The target was a rhodanese-like domain-containing protein from Clostridioides difficile: MTNDFKKEKKEDYFVNLKAISTEVLQEKVQDNAWVIVDTRLNDAYNGWKLDGVKRGGHIKGAVDFSANWLSVYSDRKDEVLEQALKTKRIDLDKNIVLYDANGKDALVVADYLSKKGYKYLYKYDIKQWADDENLPMERYKNYQMIVPAFIIKDILDGKIPETLKIQRI

The starting design was an 87-residue minibinder: MTKNEIINKFIDKVLELLKKLDKNDVKKAEGLIKIAVYLSNYEDGDDLDEVKSFIISNLLEYGLPDSILSELIDSYEDFIAELKKAE

Structure prediction before any mutation:
Amino acid sequence: MTNDFKKEKKEDYFVNLKAISTEVLQEKVQDNAWVIVDTRLNDAYNGWKLDGVKRGGHIKGAVDFSANWLSVYSDRKDEVLEQALKTKRIDLDKNIVLYDANGKDALVVADYLSKKGYKYLYKYDIKQWADDENLPMERYKNYQMIVPAFIIKDILDGKIPETLKIQRI
Amino acid sequence: MTKNEIINKFIDKVLELLKKLDKNDVKKAEGLIKIAVYLSNYEDGDDLDEVKSFIISNLLEYGLPDSILSELIDSYEDFIAELKKAE
């Protein structure tokens, strides 16, 4: 990896993010001073069950900013990233909760935001939220019509993705 | 132009760009397909801020060729400007 964010064993730049508890996060999801950011794939945000998370979708009120966007090579990358921050209201003066399921995506996004001057960054593990059915999650109502390519490939390879297994509503 | 006409115009552009991609690289088409499908399900009264947010979320991670990504971004900016005039 020879790009601008190559890791040189400077572990502190992944910021020792303070974890936020589920209890505190519940209080903050409706607080205008806080932005809850889903750093996973947009597919998970939309409704697909991925990475062992028990419920598809996102924490109610969250916006998405995927860690995968940061590894793209494109002349227009920074322009799109700036538009995403603006459109999703991920503003410098906010307290920002970055959540993932893999323990890595939130840190990748936190490193990017920290380098852009964001100061108030927290991490959270969405598995805690998804395991408690009383905690509200949202999904795009038609997410099943938006099938990611890796699910299509799995079906063509003879696999039945866990997220497609029939479940009574 | 109505919101529906503005949205349909942008869908048409997305489909035009999709036809320019190599049909053997499904990954590169994924973002355009998601945008088109999402917008085809648009209903009057849907939150336009969520529409903008969805589109922007599907621009980068699919590896679009730079020329196609640039056309898409430029068309998206025109779309946003037209939506703002139609409010």
């Amino acid at each position: 990896m020879t790009n601008d964010f190559k890791k040189e064993k400077k572990e502190d730049y992944f910021v020792n993010l303070k974890a936020i508890s589920t209890e505190v996060l519940q209080e903050k999801v409706q607080d205008n001073a806080w932005v809850i950011v889903d750093t996973r794939l947009n597919d998970a945000y939309n409704g697909w069950k991925l990475d062992g998370v028990k419920r598809g979708g996102h924490i109610k009120g969250a916006v998405d900013f995927s860690a995968n966007w940061l590894s793209v090579y494109s002349d227009r990358k920074d322009e799109v990233l700036e538009q995403a921050l603006k459109t999703k209201r991920i503003d410098l003066d906010k307290n920002i909760v970055l959540y993932d399921a893999n323990g890595k995506d939130a840190l990748v996004v936190a490193d990017y935001l920290s380098k852009k001057g964001y100061k108030y960054l927290y991490k959270y593990d969405i598995k805690q939220w998804a395991d408690d059915e009383n905690l509200p999650m949202e999904r795009y109502k038609n997410y099943q019509m938006i099938v990611p390519a890796f699910i299509i490939k799995d079906i063509l390879d003879g696999k039945i993705p866990e997220t497609l297994k029939i479940q009574r509503i | 132009m109505t919101k529906n006409e503005i949205i349909n115009k942008f869908i048409d552009k997305v489909l035009e760009l999709l036809k320019k991609l190599d049909k053997n690289d499904v990954k590169k088409a994924e973002g355009l397909i998601k945008i088109a499908v999402y917008l085809s399900n648009y209903e009057d009264g849907d939150d336009l801020d969520e529409v903008k947010s969805f589109i922007i979320s599907n621009l980068l991670e699919y590896g679009l060729p730079d020329s196609i990504l640039s056309e898409l971004i430029d068309s998206y900016e025109d779309f946003i400007a037209e939506l703002k005039k139609a409010e």

The site had two neighboring parts. Binder helix 2 lay against the target's M145, I146 and A149, with acidic D43 nearby. Binder helix 3 covered a nonpolar patch formed by the target's W69, V72, V80, L81 and A84, bordered by polar D64, R76 and K88. All structures and binding outcomes described here were computed, and none was measured experimentally. Each design was made from the best one so far, called the baseline, and compared with it.

For E61D with D74H, the predicted verdict on binding was strongly unfavorable. In helix 3, the shorter D61 kept its hydrogen bond to the target's W69. In helix 4, D74 had formed a salt bridge with the target's R76, whereas the largely uncharged histidine found no stable partner. The binder shifted, and its L60 left the target's V72. Losing the charge pair plausibly hurt, but the two substitutions could not be separated, and neither was kept.

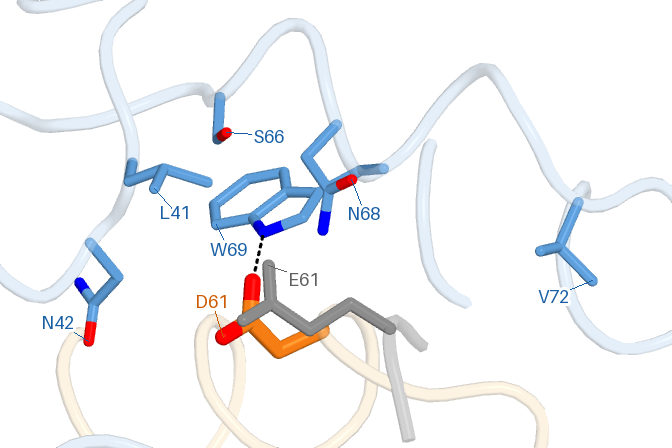
E61D near the target's N42, S66, N68 and W69, with the old side chain gray, the new one orange and target residues blue. Dashes in these pictures mark polar contacts in a single prediction; the discussion ignores those that don't recur across predictions.

Carrying F54Y and D66L, the binder was predicted to interact more weakly than the baseline. Position 54, in helix 3, moved from the target's I146 to Y140. Loop residue 66 exchanged a like-charge approach to the target's D75 for packing against R76. The binder also shifted, costing its K34 a salt bridge to the target's D43 and contact with I146. Any relief of repulsion was apparently outweighed, and the pair was dropped.

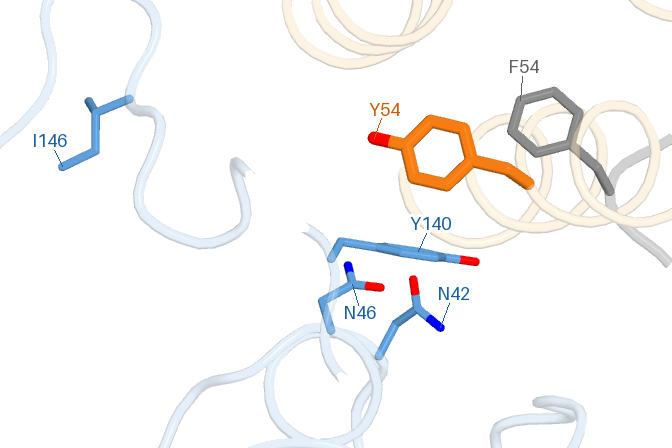
F54Y with the target's N42, N46, Y140 and I146.

After F54M and S57A, the modelled hold on the target was far looser, and no reliable binding arrangement emerged. F54 had rested against the target's I146, while S57, also in helix 3, had hydrogen-bonded to the target's D64 and K88 beside W69. Alanine lacks the hydroxyl for such bonds, and methionine replaces a rigid ring with a flexible chain. Either could have been responsible, and both were discarded.

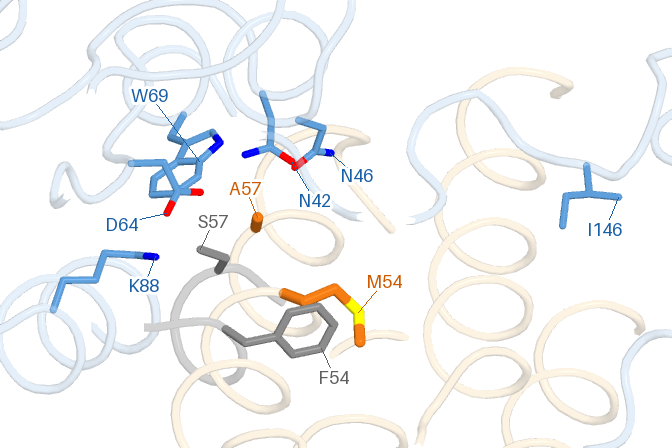
S57A and F54M among the target's N42, D64, W69, K88 and I146.

Introduced near the binder's C terminus, A86K impaired predicted binding and was not retained. Neither alanine nor lysine touched the target consistently. The binder nevertheless shifted, separating its F54 from the target's I146 and its L60 from V72. The contacts did not explain how so remote a change produced this movement.

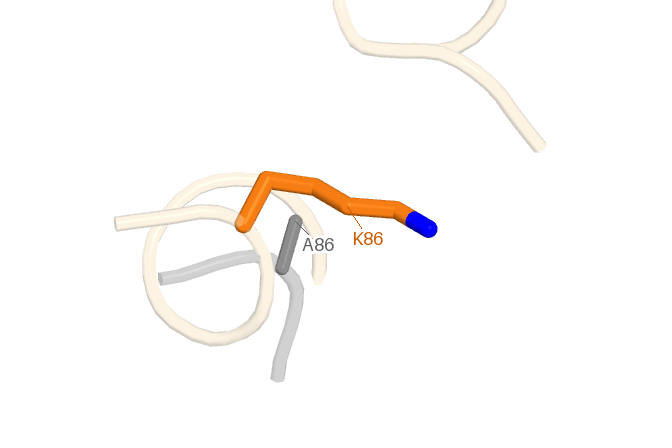
A86K, with the old binder laid onto the new pose and no target residue close enough to draw.

When N8D and E30D were introduced, predicted binding improved, and both entered the baseline. Position 8, in helix 1, had no lasting target contact before or after. In helix 2, D30 still lay against the target's A149 and near the like charge of D43, but lacked the glutamate's contact with P148 and hydrogen bond to the A149 backbone. The binder's N58 also lost a hydrogen bond to the target's N42. These losses offered no explanation for the gain, which could not be assigned to either substitution alone.

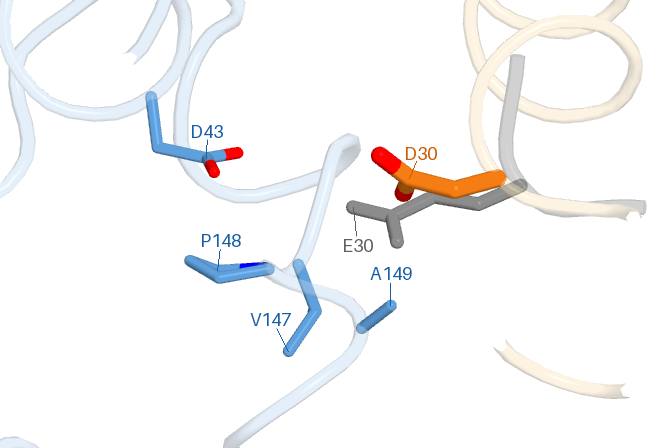
E30D beside the target's D43, V147, P148 and A149.

For D30F with S57M, the computed verdict was strongly unfavorable, and the model could not place the binder with confidence. Phenylalanine put a bulky ring where aspartate had met the target's A149. Methionine removed the hydroxyl that had linked position 57 to the target's D64 and K88. Both replacements of S57 had thus accompanied an uncertain placement, suggesting a need for a small polar residue, although neither was tested alone. The baseline stood.

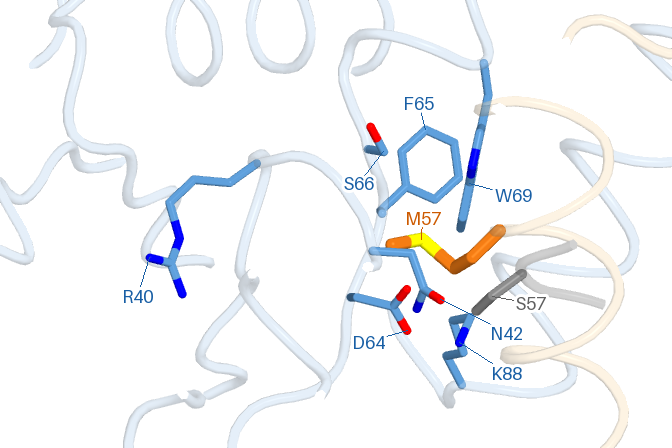
S57M, with the variant laid onto the earlier design's pose, near the target's N42, D64, W69 and K88.

With S53T and L60Y, both in helix 3, the binder formed a much weaker predicted interaction, and the pair was rejected. S53 had hydrogen-bonded to the target's K88, but threonine only grazed T87 and K88. Y60 kept the leucine's contacts with the target's W69, V72, K77, V80 and L81 and also reached S74, while the binder's S57 lost its backbone hydrogen bond to W69. The branched threonine may have misdirected its hydroxyl, or the larger tyrosine may have displaced the helix.

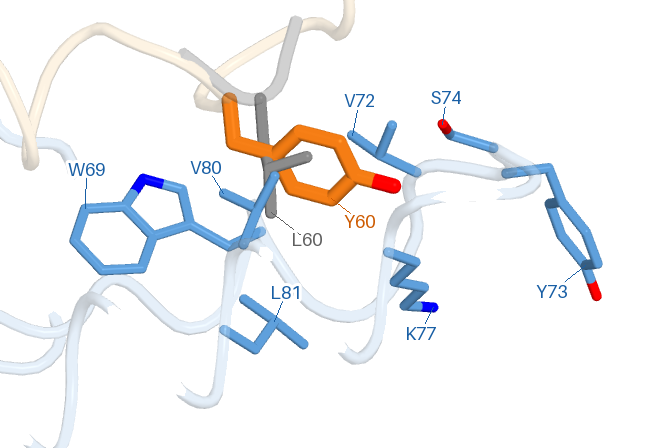
L60Y against the target's W69, V72, S74, K77, V80 and L81.

After F54L alone, the binder was expected to hold the target far more loosely, so F54 stayed. Leucine lay against the target's Y140 instead of I146. The binder's Y38 gained hydrogen bonds to the target's N42 and N46, but helix 3 lost the S57 backbone bond to W69 and the L60 contact with V72. Hydrophobicity alone was evidently insufficient, and the phenyl ring's shape probably helped seat the helix.

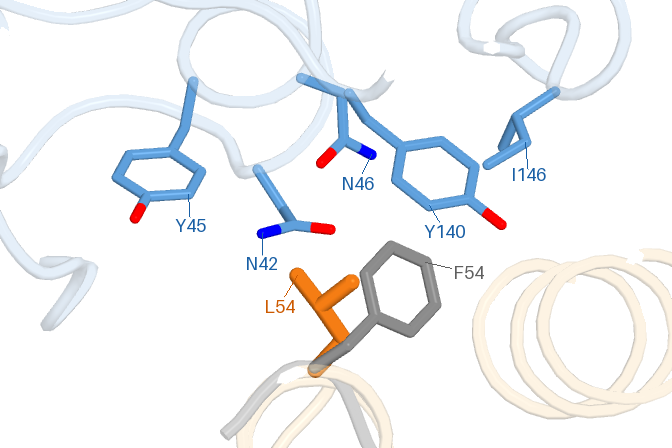
F54L with the target's N42, Y45, N46, Y140 and I146.

Placed in helix 2, K27L had little effect on predicted binding and was not carried forward. Lysine had touched the target's A149, and leucine did the same while also reaching K153. This edge of the interface seemed to accept either a charged or a nonpolar chain.

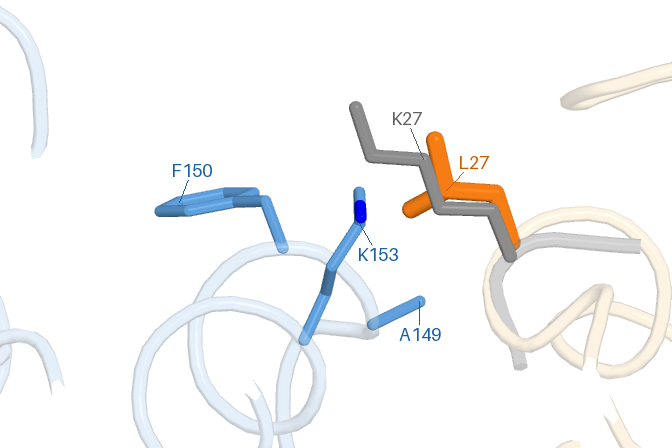
K27L beside the target's A149, F150 and K153.

When N41D was introduced into helix 2, modelled binding held about steady. Asparagine had packed against the target's M145, whereas aspartate hydrogen-bonded to the target's N142. The interactions may have been of similar value, and the baseline kept N41.

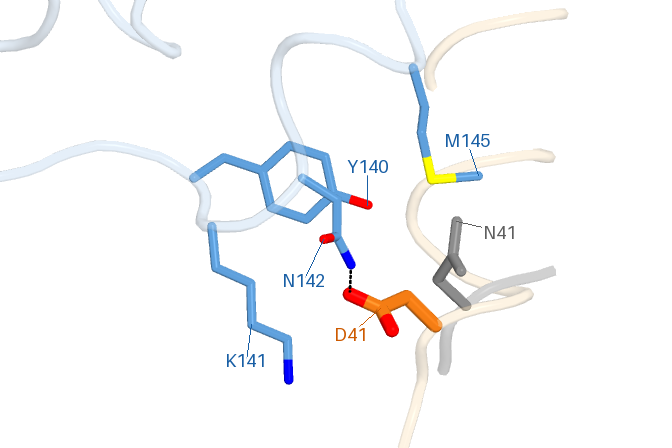
N41D near the target's Y140, K141, N142 and M145.

For D66E, in the loop between helices 3 and 4, the predicted verdict was strongly unfavorable. Aspartate had only brushed the target's Y73 and S74. The longer glutamate hydrogen-bonded to S74 and the R76 backbone and packed against R76. Meanwhile, the binder's S57 lost its backbone bond to the target's W69, and L60 left V72. The new loop contacts may have come at the expense of helix 3, and D66 was retained.

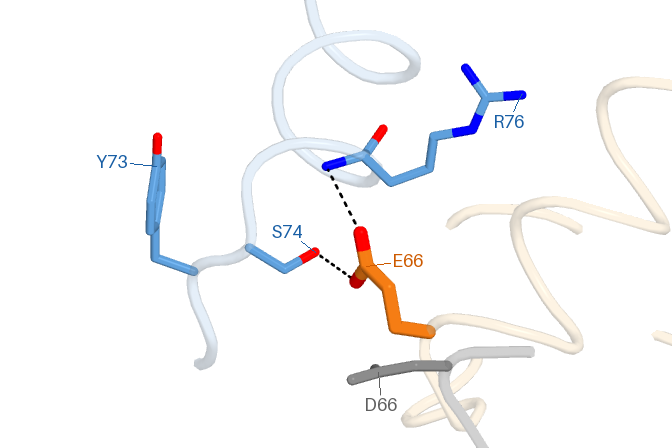
D66E with the target's Y73, S74 and R76.

Carrying F54Y by itself, the binder formed a weaker predicted interaction than the baseline and was set aside. Like leucine, tyrosine met the target's Y140 instead of I146. Its smaller penalty suggested that an aromatic ring preserved part of the fit, while the added hydroxyl suited the position less well than plain phenylalanine.

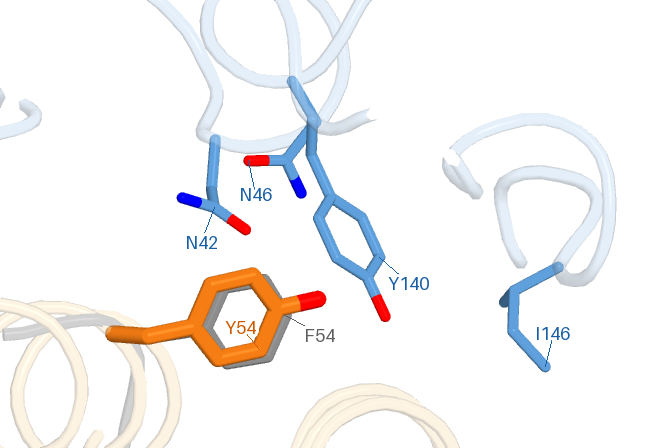
F54Y alone, near the target's N42, N46, Y140 and I146.

After P65A, the binder was predicted to hold the target more tightly, and this design became the baseline. Proline, in the loop after helix 3, had made no persistent contact. Alanine packed against the target's V80, and its backbone hydrogen-bonded to S74 and the backbones of R76 and K77. Removing the proline ring frees an amide NH and relaxes the chain, which probably let the loop fit the target. Elsewhere, the binder's K34 traded its salt bridge with the target's D43 for a hydrogen bond to the V147 backbone, binder D46 paired with target K141, and binder D30 moved away from target D43 and A149.

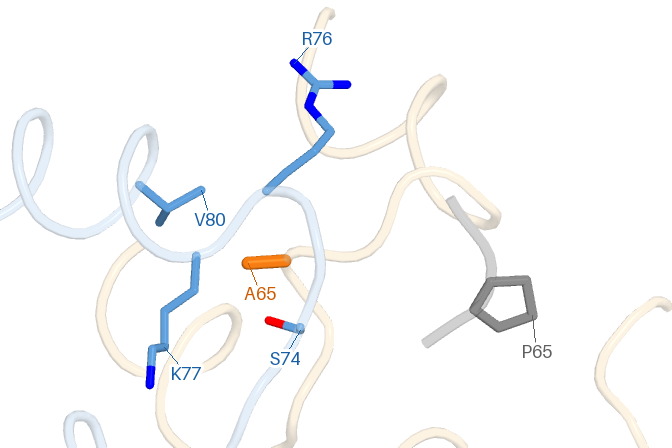
P65A, with the old binder laid onto the new pose, beside the target's S74, R76, K77 and V80.

Introduced at the same position, A65L greatly impaired predicted binding, and alanine was kept. Leucine retained the backbone bond to the target's S74 and packed against S74 and V80, but the backbone bonds to R76 and K77 disappeared and the binder shifted. A free NH was apparently not enough, as the side chain also seemed to need to be small for the backbones to meet.

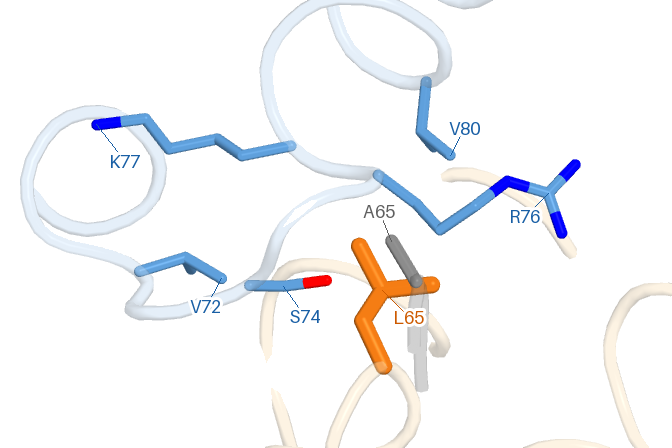
A65L with the target's V72, S74, R76, K77 and V80.

When L59V was introduced into helix 3, computed binding was essentially unchanged, and the baseline kept L59. Both residues packed against the target's V80, so the shorter aliphatic chain appeared sufficient.

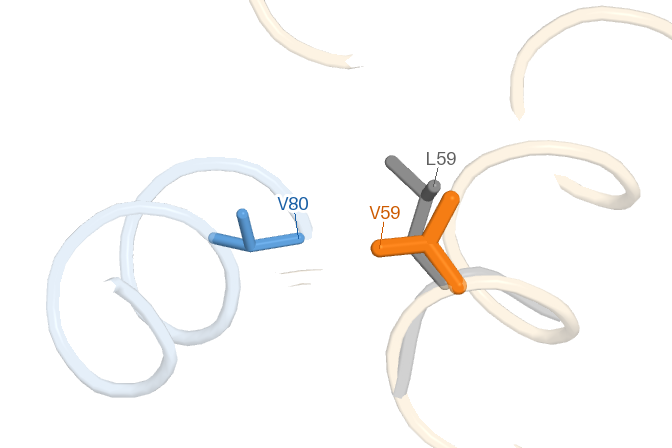
L59V against the target's V80.

The best design carried N8D, E30D and P65A. Its interface was modelled with confidence, and its predicted binding was far better than that of the starting design: MTKNEIIDKFIDKVLELLKKLDKNDVKKADGLIKIAVYLSNYEDGDDLDEVKSFIISNLLEYGLADSILSELIDSYEDFIAELKKAE

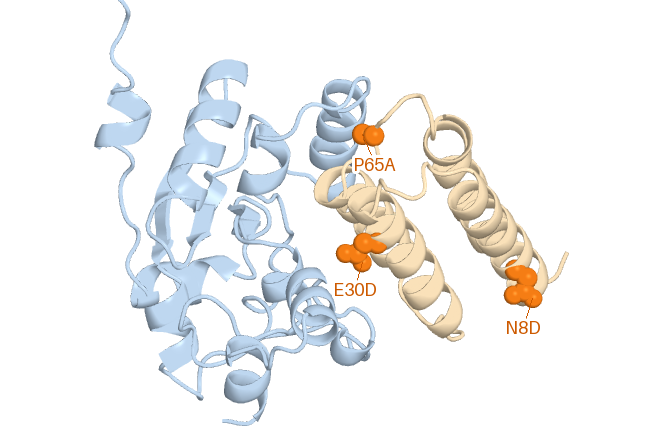
The final complex, with the target pale blue, the binder pale orange and the side chains that differ from the start shown as orange spheres.

Overall, the predictions favored a binder with aliphatic residues at 56, 59 and 60 covering the target's patch of W69, V80, L81 and A84, and with K34, V37 and Y38 lying along the target's I146, M145 and Y140. Serines at binder positions 53 and 57 supplied hydrogen bonds to the target's K88 and, from 57, D64. Binder E61 bonded to target W69, binder E43 and D46 paired with target K141, and binder D74 paired with target R76. Replacements at 53, 57, 60, 61 and 74 were disfavored, though only ever tested in pairs.

The clearest predicted preferences were for a small, non-proline residue at binder position 65, aspartate over glutamate at 66, and phenylalanine at 54, even though F54 was not among the final design's contacts. Positions 27, 41 and 59 tolerated the alternatives tried. The predictions argued against larger side chains at 65 and 66, against lysine at 86, and against adding local contacts at the cost of the fit across the rest of the site.